# Side-chain recognition between a helical minibinder and a plant decarboxylase

A proline sits on a loop of the target, phosphopantothenoylcysteine decarboxylase from Phaseoleae, between a patch of charged side chains and the largely nonpolar face of a helix. A 75-residue minibinder covers this site with its first and third helices. All structures here are computed, so every effect on binding is a prediction rather than a measurement.

Target sequence: MDCSDPASKKAKAEAGCAITRKPRILLGACGSVGAVKFGHVCRCFAEWAEVRAVVTKSSLCFIDEQTFPKDVVVFCDKHEWLTWKKLGDPVMHIELLRWAEIMVIAPLSANTLGKIAGGLCDNLLTCIVRAWDYSKPLFVAPSMNSIVWRNPFTERHCTEIDELGITLIPPVTHTTASGDFEHGAMAEPSTISSTVRVFYVLKMQKK

Starting binder: PSVEELIERLKKAKDRVVELAEEGRDEEVKELVENSLEINRELVEAIPYINERDLKRTAMYFGKIWMKIIKEILQ

This is the structural model for those sequences.
């Protein structure tokens, strides 16, 4: 049986591993209330992807450290500063962007949206985006209050990042702490993960 | 068809695309994605500007997502 020879069996096993091989996905978090869900975002992606995280300093006050997945490696500006003193970075952001096949920023704050749209890179996350290779998918899930979301600057910046090739996963309506309904909340983590997965499956399943 | 019905059909379509693509059913994937783009266009037109601007903007962004999915298939 030709399919039973050692080389043929190895080729089939490797193809099976490649079919089930997890993509490398870099997840980013900015400083907005949506970052309380960032651990959930990481867990959703970890079900089908190899995950690393990059977070802004401002996001740290929102991220629930107790429920954050322990097996996700996290990089932040403080750790980046410490690493620079020890290792002589800026090589670190280039290593992350080369590692990543897909990047997803969830939540994306209005401040970071403006920085990305303007080409500013003053922290690890924005430096990665500023050097991003747009042959690779980059997704963002905005999270901001409705007044900011509706602002013309926000619309201009969203148009500008769309022109770069960034895919925007639109915000949703949520119930505020006071019980009111407000649009601008980050899309559900499962929606973000499933949306990105469509692109990965189509890219890998081309025949 | 109602706005809610169109939204539900698009959510189901997203999940179905993954299933069909994993089964290697490429022609069915293409048909489903093309149909979903048309459904999304119908959704955008069905949402009134004045009273539901946020919902209309959301549908327009999902339309951009469907357009990018079609481009991925054609590569």
């Amino acid at each position: 049986m030709d399919c039973s020879d050692p080389a043929s069996k190895k080729a089939k096993a490797e193809a099976g591993c490649a079919i089930t091989r997890k993509p490398r996905i870099l997840l980013g978090a900015c400083g907005s209330v949506g970052a309380v869900k960032f651990g959930h975002v990481c867990r959703c992606f970890a079900e089908w992807a190899e995950v690393r995280a990059v977070v802004t300093k401002s996001s740290l006050c929102f991220i629930d450290e107790q429920t954050f997945p322990k097996d996700v490696v996290v990089f932040c500006d403080k750790h980046e500063w410490l690493t620079w003193k020890k290792l002589g970075d800026p090589v670190m952001h280039i290593e992350l962007l080369r590692w990543a096949e897909i990047m997803v920023i969830a939540p994306l704050s209005a401040n970071t949206l403006g920085k990305i749209a303007g080409g500013l890179c003053d922290n690890l996350l924005t430096c990665i985006v500023r050097a991003w290779d747009y042959s690779k998918p980059l997704f963002v899930a905005p999270s901001m209050n409705s007044i900011v979301w509706r602002n013309p600057f926000t619309e201009r910046h969203c148009t500008e990042i769309d022109e770069l090739g960034i895919t925007l996963i639109p915000p949703v309506t949520h119930t505020t702490a006071s019980g009111d309904f407000e649009h601008g909340a980050m899309a559900e983590p499962s929606t973000i993960s499933s949306t990105v997965r469509v692109f990965y499956v189509l890219k890998m399943q081309k025949k | 068809p109602s706005v809610e019905e169109l939204i539900e059909r698009l959510k189901k379509a997203k999940d179905r695309v993954v299933e069909l693509a994993e089964e290697g059913r490429d022609e069915e994937v293409k048909e489903l994605v093309e149909n979903s783009l048309e459904i999304n266009r119908e959704l955008v037109e069905a949402i009134p500007y004045i009273n539901e601007r946020d919902l209309k903007r959301t549908a327009m962004y999902f339309g951009k997502i469907w357009m990018k999915i079609i481009k991925e298939i054609l590569q």

The proline is target Pro170. Substitutions are always in the binder, and each mutant is compared with the baseline, the best design up to that point.

## The charged patch and the proline loop

The first mutant combines p.Val29Ile and p.Asp54Tyr. Binder Val29 grazes target Leu202, while Asp54 forms a salt bridge with target Arg150 and rests against His183. For this variant, predicted affinity relative to the baseline falls sharply. Ile29 remains peripheral, and Tyr54 lies against target Trp149 and Arg150. The likely cost is the lost charge pair, which a neutral ring cannot replace.

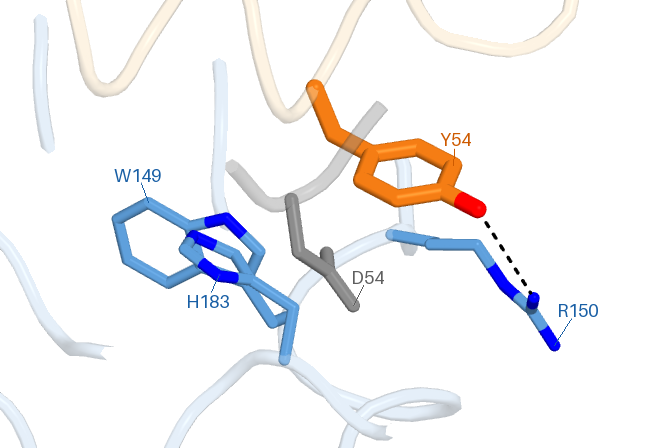
The p.Asp54Tyr site, with the old binder laid onto the new pose, shows the old side chain in gray, the new in orange and target Trp149, Arg150 and His183 in blue. These views use one predicted model apiece and draw its polar contacts as dashes; some don't hold up in repeat predictions, and the text doesn't count them.

In p.Phe62Leu with p.Gln75Asp, the binder changes a ring that sits on target Pro170 and a terminal residue that brushes target Lys206. The pair yields a binder expected to grip the target far less firmly than the baseline. Asp75 gains a salt bridge to Lys206, but Leu62 scarcely reaches the proline. Aromatic faces suit proline rings, and an ion pair at a flexible chain end is probably poor compensation.

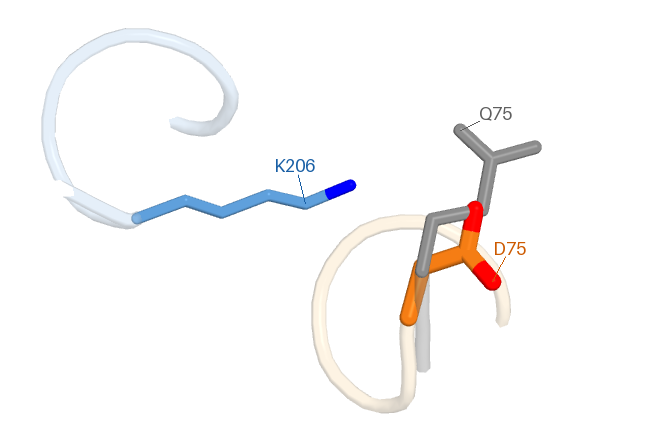
The p.Gln75Asp substitution is shown beside target Lys206.

The next mutant joins p.Asp54Tyr to p.Tyr61Leu, altering the partner of target Arg150 and a tyrosine that spans target Trp149, Leu168 and Pro170. Compared with the baseline, it is predicted to reduce affinity greatly. The model cannot place this binder reliably, so its contacts are unknown. Removing a salt bridge and a broad ring together may leave this end of the third helix poorly anchored.

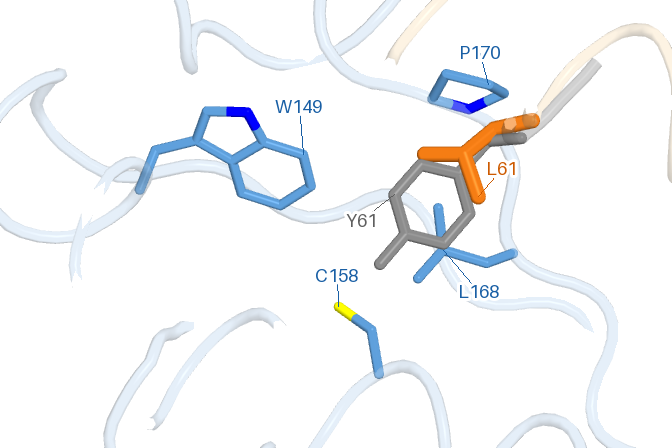
The p.Tyr61Leu site appears with target Trp149, Cys158, Leu168 and Pro170.

Another mutant carries p.Ala21Val, p.Arg57Val, p.Phe62Pro and p.Gln75Ile. Binder Arg57 pairs with target Glu155 and hydrogen-bonds to the Trp149 backbone, Phe62 covers target Pro170, and Ala21 and Gln75 make only glancing contact. These substitutions leave the modelled hold on the target much looser than the baseline's. No dependable pose emerges. Proline lacks the amide hydrogen that a mid-helix position needs, making Pro62 a plausible culprit, though its effect is not isolated.

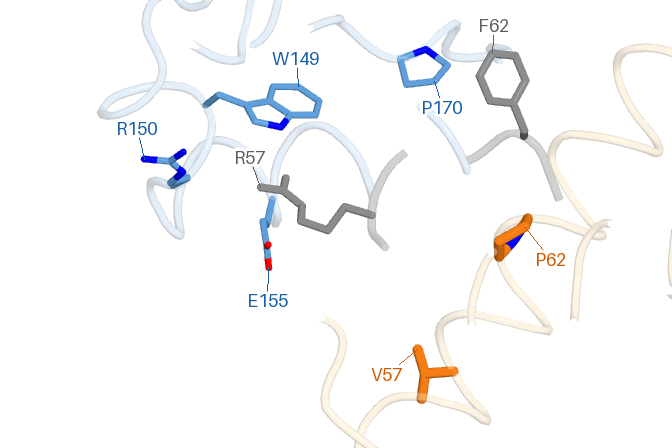
The p.Arg57Val and p.Phe62Pro substitutions are laid onto the earlier design's pose beside target Trp149, Arg150, Glu155 and Pro170.

## The nonpolar centre and its flanking charges

The substitutions p.Glu22His and p.Ile65Val replace a glutamate paired with target Arg197 and an isoleucine nestled among target Thr167, Ile169, Thr195 and Phe199. For this variant, computed affinity declines steeply. His22 only skims the target, and Val65 retains just Phe199. A broken salt bridge and an underfilled centre could each contribute.

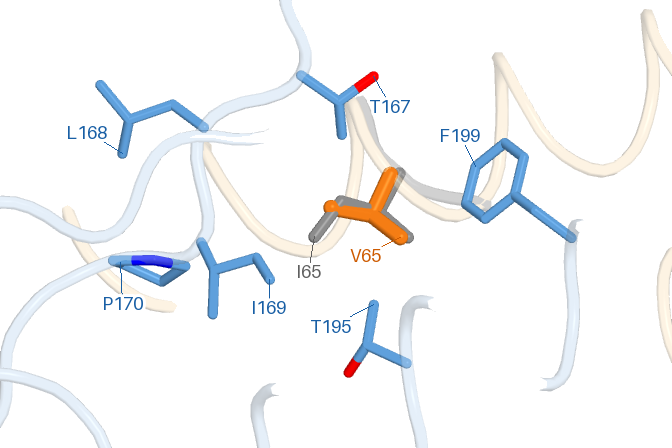
The p.Ile65Val site is drawn among target Thr167, Ile169, Thr195 and Phe199.

With p.Asp54Asn and p.Arg57Phe, the binder changes its salt-bridge partners for target Arg150 and Glu155, respectively. Predicted affinity falls far below the baseline's. Asn54 still lies against target Arg150 and His183, and Phe57 against Trp149, but both ion pairs and the hydrogen bond to the Trp149 backbone are gone. Since asparagine nearly matches aspartate in shape, the result suggests that charge matters at this patch.

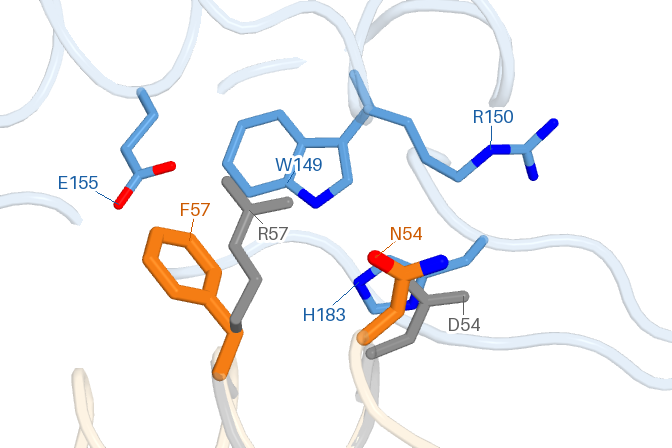
The p.Asp54Asn and p.Arg57Phe substitutions appear with target Trp149, Arg150, Glu155 and His183.

The set p.Val17Ala, p.Ala21Val, p.Arg53Gly and p.Asp54Ser spans both contacting helices. Binder Val17 and Ala21 lightly touch the target helix around Leu202, Arg53 has no lasting partner, and Asp54 pairs with target Arg150. The resulting binder is expected to grip much less firmly than the baseline. Its placement is uncertain, so contacts offer no explanation. Loss of the Asp54 charge is again a candidate, and glycine may also destabilize the third helix.

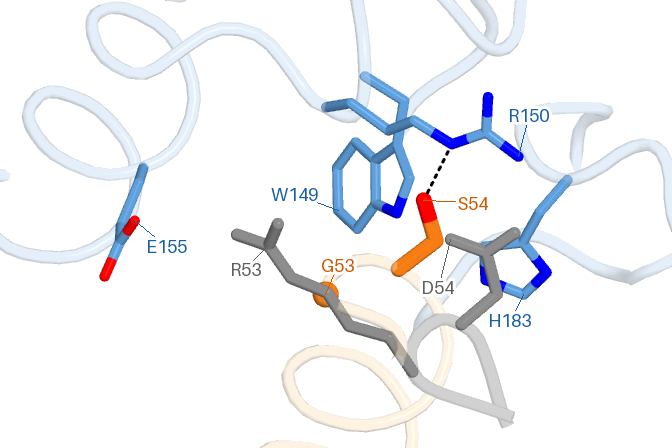
The p.Asp54Ser and p.Arg53Gly sites are shown with target Trp149, Arg150, Glu155 and His183.

## Along the binder's third helix

In the mutant with p.Ile39Asp and p.Glu72Leu, the original Ile39 makes no steady contact with the target, while Glu72 lies against target Leu202 and Lys203. The pair is predicted to reduce affinity compared with the baseline. Leu72 meets target Phe199 and Leu202, a reasonable chemical match, and Asp39 stays off the interface. Binder Lys14 loses its hydrogen bond to target Thr195, but the cost may also be internal, with a charge replacing a nonpolar residue in the second helix.

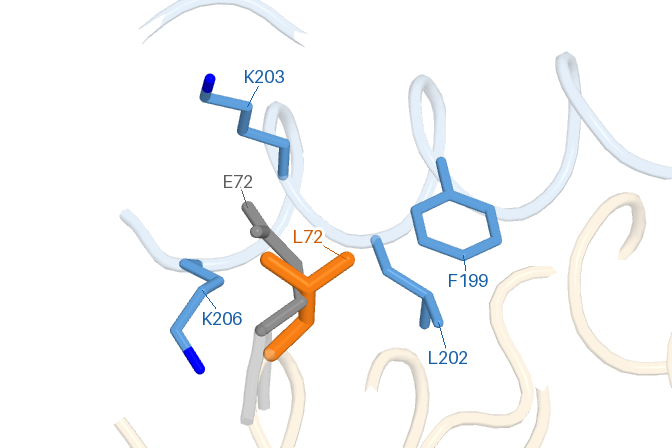
The p.Glu72Leu site is drawn with target Phe199, Leu202, Lys203 and Lys206.

Next come p.Asp26Asn, p.Tyr61Leu, p.Glu72Pro and p.Gln75Met. Binder Asp26 and Gln75 have little or no target contact, Tyr61 covers target Trp149, Leu168 and Pro170, and Glu72 meets target Leu202 and Lys203. The combination leaves the predicted hold far looser than the baseline's. Leu61 keeps the tyrosine's neighbours, Pro72 only grazes target Lys206, and binder Arg57 loses its salt bridge. Proline may distort the helix, and leucine may fit less well than a flat ring.

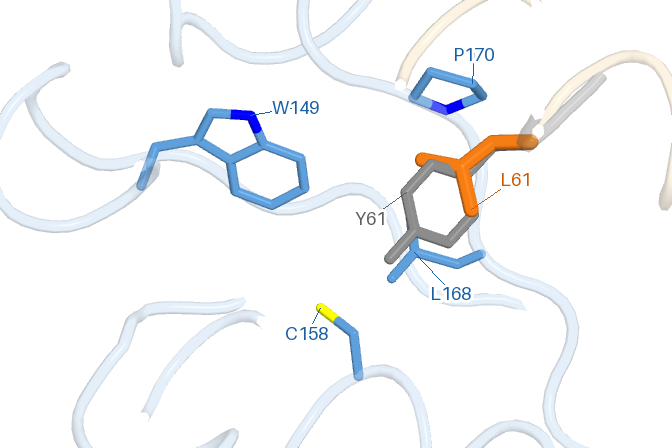
The p.Tyr61Leu substitution appears among target Trp149, Cys158, Leu168 and Pro170.

A further mutant carries p.Asp26Pro, p.Asn51Glu, p.Phe62Trp and p.Ile73Val. Binder Asp26 and Asn51 lack stable target partners, Phe62 rests on target Pro170, and Ile73 on target Leu202. For this variant, computed affinity improves, and all four substitutions enter the baseline. Trp62 keeps the proline and extends to target Ile169, Thr191 and Thr195. Val73 retains Leu202, Pro26 brushes target Gln205, and Glu51 remains free. The broader indole ring is an attractive explanation, although the gain belongs to the whole set.

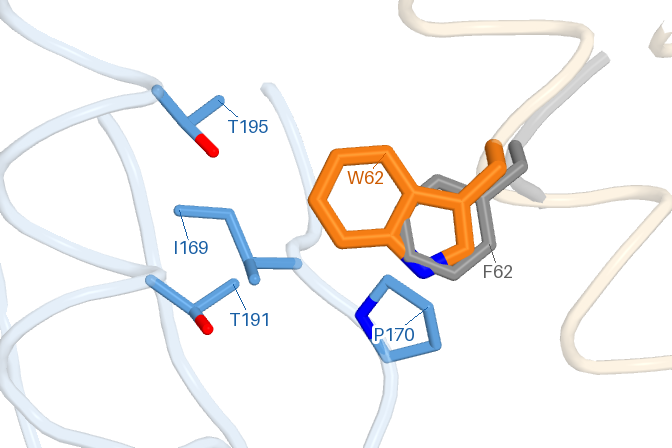
The p.Phe62Trp site is shown with target Ile169, Pro170, Thr191 and Thr195.

## The target's helical face

The substitutions p.Lys14Leu and p.Arg57Val are made on this new baseline. Here binder Lys14 only skims target Ser194, Thr195 and Val198, while Arg57 leans on target Trp149 and hydrogen-bonds to its backbone. Predicted affinity rises, and both substitutions are carried forward. Leu14 settles against Thr195 and Val198, whose methyl groups probably suit it better than they suit a charged lysine. Val57 hardly reaches Trp149, but binder Arg53 now pairs with target Glu155, which may make Arg57 dispensable. Binder Asp15 also gains a hydrogen bond to target Ser194.

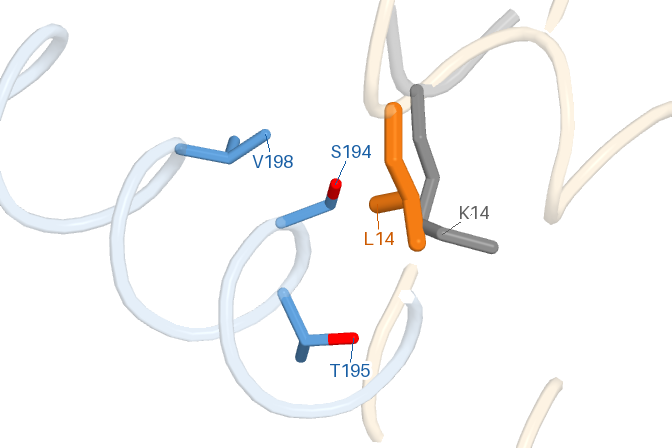
The p.Lys14Leu substitution is drawn beside target Ser194, Thr195 and Val198.

The next set is p.Asp15His, p.Val18Leu, p.Glu22Gly and p.Val57Ile. Binder Asp15 bonds to target Ser194, Val18 touches target Arg197 and Val198, Glu22 pairs with that arginine, and Val57 grazes target Trp149. The set yields a binder expected to grip about as firmly as the baseline, which is retained. The hydrogen bond and salt bridge disappear, while Leu18 spreads to target Ser194 and Val201. Added packing may offset the polar losses, or those bonds may contribute little.

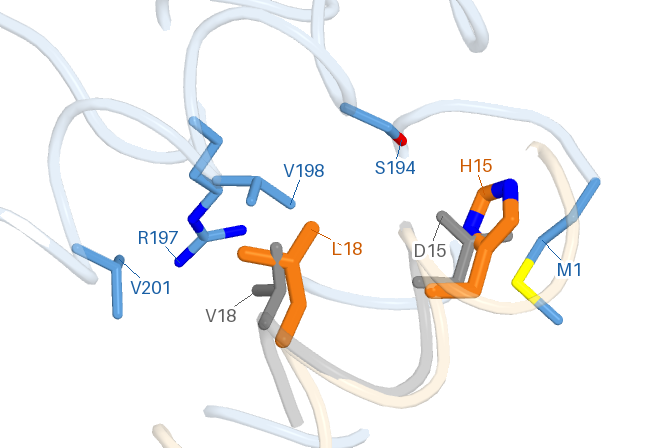
The p.Val18Leu and p.Asp15His sites, with the old binder laid onto the new pose, appear beside target Ser194, Arg197, Val198 and Val201.

With p.Val18Gln and p.Tyr61Ser, polar side chains replace a valine against target Arg197 and Val198 and a tyrosine against target Leu168 and Pro170. Compared with the baseline, the pair is predicted to reduce affinity. Gln18 keeps the valine's neighbours, but Ser61 loses Leu168, and binder Trp62 loses target Ile169. Thinner packing around the proline loop is the likely cause, though a polar amide beside Val198 may add to it.

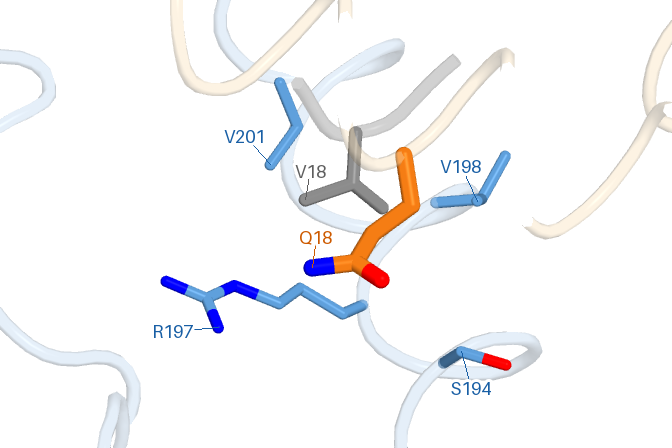
The p.Val18Gln site is shown with target Ser194, Arg197, Val198 and Val201.

The substitutions p.Asp15Tyr and p.Lys64Arg alter the hydrogen-bond partner of target Ser194 and the salt-bridge partner of target Asp162. They leave the modelled hold about as it was, and neither is kept. Tyr15 hydrogen-bonds to target Ser190 and Thr191, and Arg64 preserves the ion pair. Either cation appears to serve Asp162, while the new bonds at the rim may be worth little more than the bonds to water they replace.

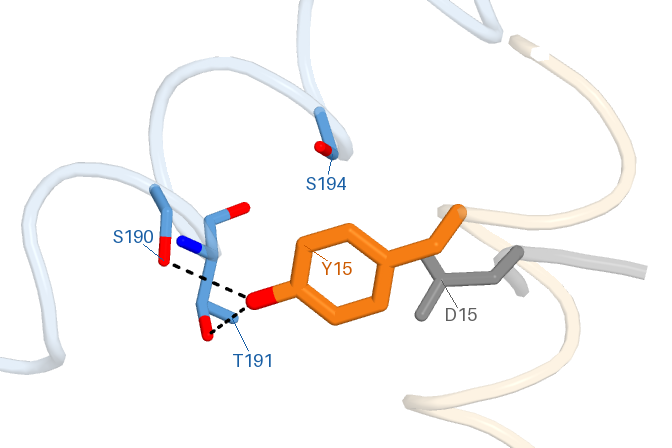
The p.Asp15Tyr substitution appears with target Ser190, Thr191 and Ser194.

Another mutant combines p.Leu14His, p.Asp15Thr, p.Ala21Tyr and p.Glu72Gln. On the target, Leu14 contacts Thr195 and Val198, while the other original residues meet Ser194, Val201 and Lys206, respectively. For this variant, computed affinity holds roughly steady, and the baseline stands. His14 keeps the leucine's neighbours and hydrogen-bonds to Thr195, Tyr21 reaches target Met204, and Gln72 shifts to target Pro137 and Phe199. Thr15 lacks the Ser194 bond, however, and binder Lys68 releases target Thr167 and Phe199, so gains and losses plausibly cancel.

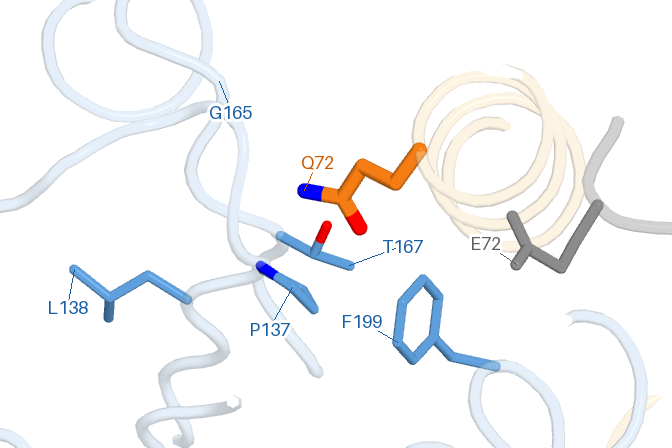
The p.Glu72Gln site, with the old binder laid onto the new pose, is drawn with target Pro137, Thr167 and Phe199.

In the set p.Leu14Met, p.Val18Ile, p.Asn40Gln and p.Trp62Phe, the original Leu14 and Val18 flank target Val198, Asn40 has no steady partner, and Trp62 covers target Ile169, Pro170 and Thr191. Predicted affinity stays about level, leaving the baseline unchanged. Met14 mimics the leucine and Ile18 adds target Ser194, while Phe62 only brushes the proline. Binder Ile65 gains target Thr195 and Phe199, perhaps compensating. Tryptophan therefore seems replaceable in this setting.

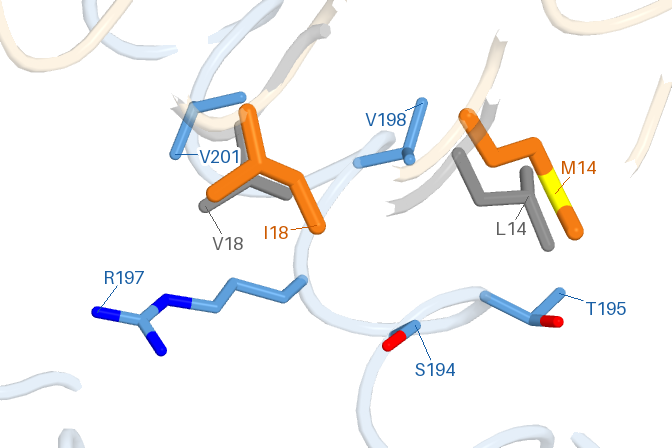
The p.Val18Ile and p.Leu14Met substitutions are shown with target Ser194, Thr195, Arg197, Val198 and Val201.

The pair p.Glu72Leu and p.Val73Ile changes residues lying against target Lys206 and Leu202, respectively. It yields a binder expected to grip about as firmly as the baseline, and is not adopted. Leu72 meets target Phe199 and Leu202, while Ile73 makes only light contact, so packing seems merely to move between neighbours. The tolerance of Leu72 here points to p.Ile39Asp as the likelier liability in the earlier pairing.

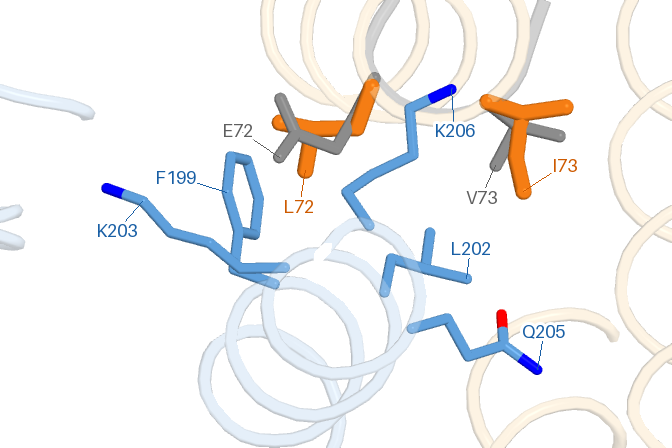
The p.Glu72Leu and p.Val73Ile sites appear with target Phe199, Leu202, Gln205 and Lys206.

## The whole interface

The best design of the series carries p.Lys14Leu, p.Asp26Pro, p.Asn51Glu, p.Arg57Val, p.Phe62Trp and p.Ile73Val. It is predicted to bind far better than the starting binder, and its interface is modelled with confidence.

Final binder: PSVEELIERLKKALDRVVELAEEGRPEEVKELVENSLEINRELVEAIPYIEERDLKVTAMYWGKIWMKIIKEVLQ

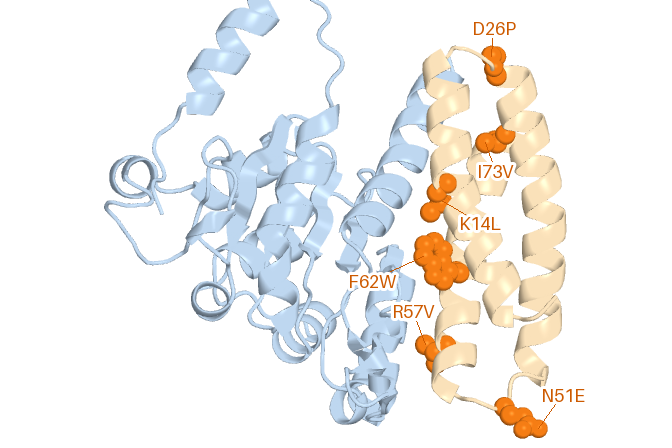
The whole complex shows the target in pale blue and the binder in pale orange, with side chains that differ from the start as orange spheres.

The predictions favor a nonpolar centre bordered by complementary charges. Around target Leu168, Ile169 and Pro170, they favor aromatic rings at binder positions 61 and 62, with isoleucine at 65 alongside. The best design has Tyr61 and Trp62, though phenylalanine can serve at 62. Along the target helix bearing Val198, Phe199 and Leu202, aliphatic residues at binder positions 14, 17, 18, 69 and 73 supply the packing, and position 14 also accommodates methionine or histidine.

At the border, the predictions favor aspartate at 54 opposite target Arg150: every mutant lacking it fares much worse, although each has other substitutions too. Lysine or arginine at 64 matches target Asp162, and an arginine at 53 or 57 can meet target Glu155. Binder positions 15, 22 and 72 are more permissive. The changes to avoid are neutralizing position 54, placing smaller nonaromatic side chains at 61 or 62, shortening Ile65, putting proline or glycine into the third helix, and introducing a charge at nonpolar position 39.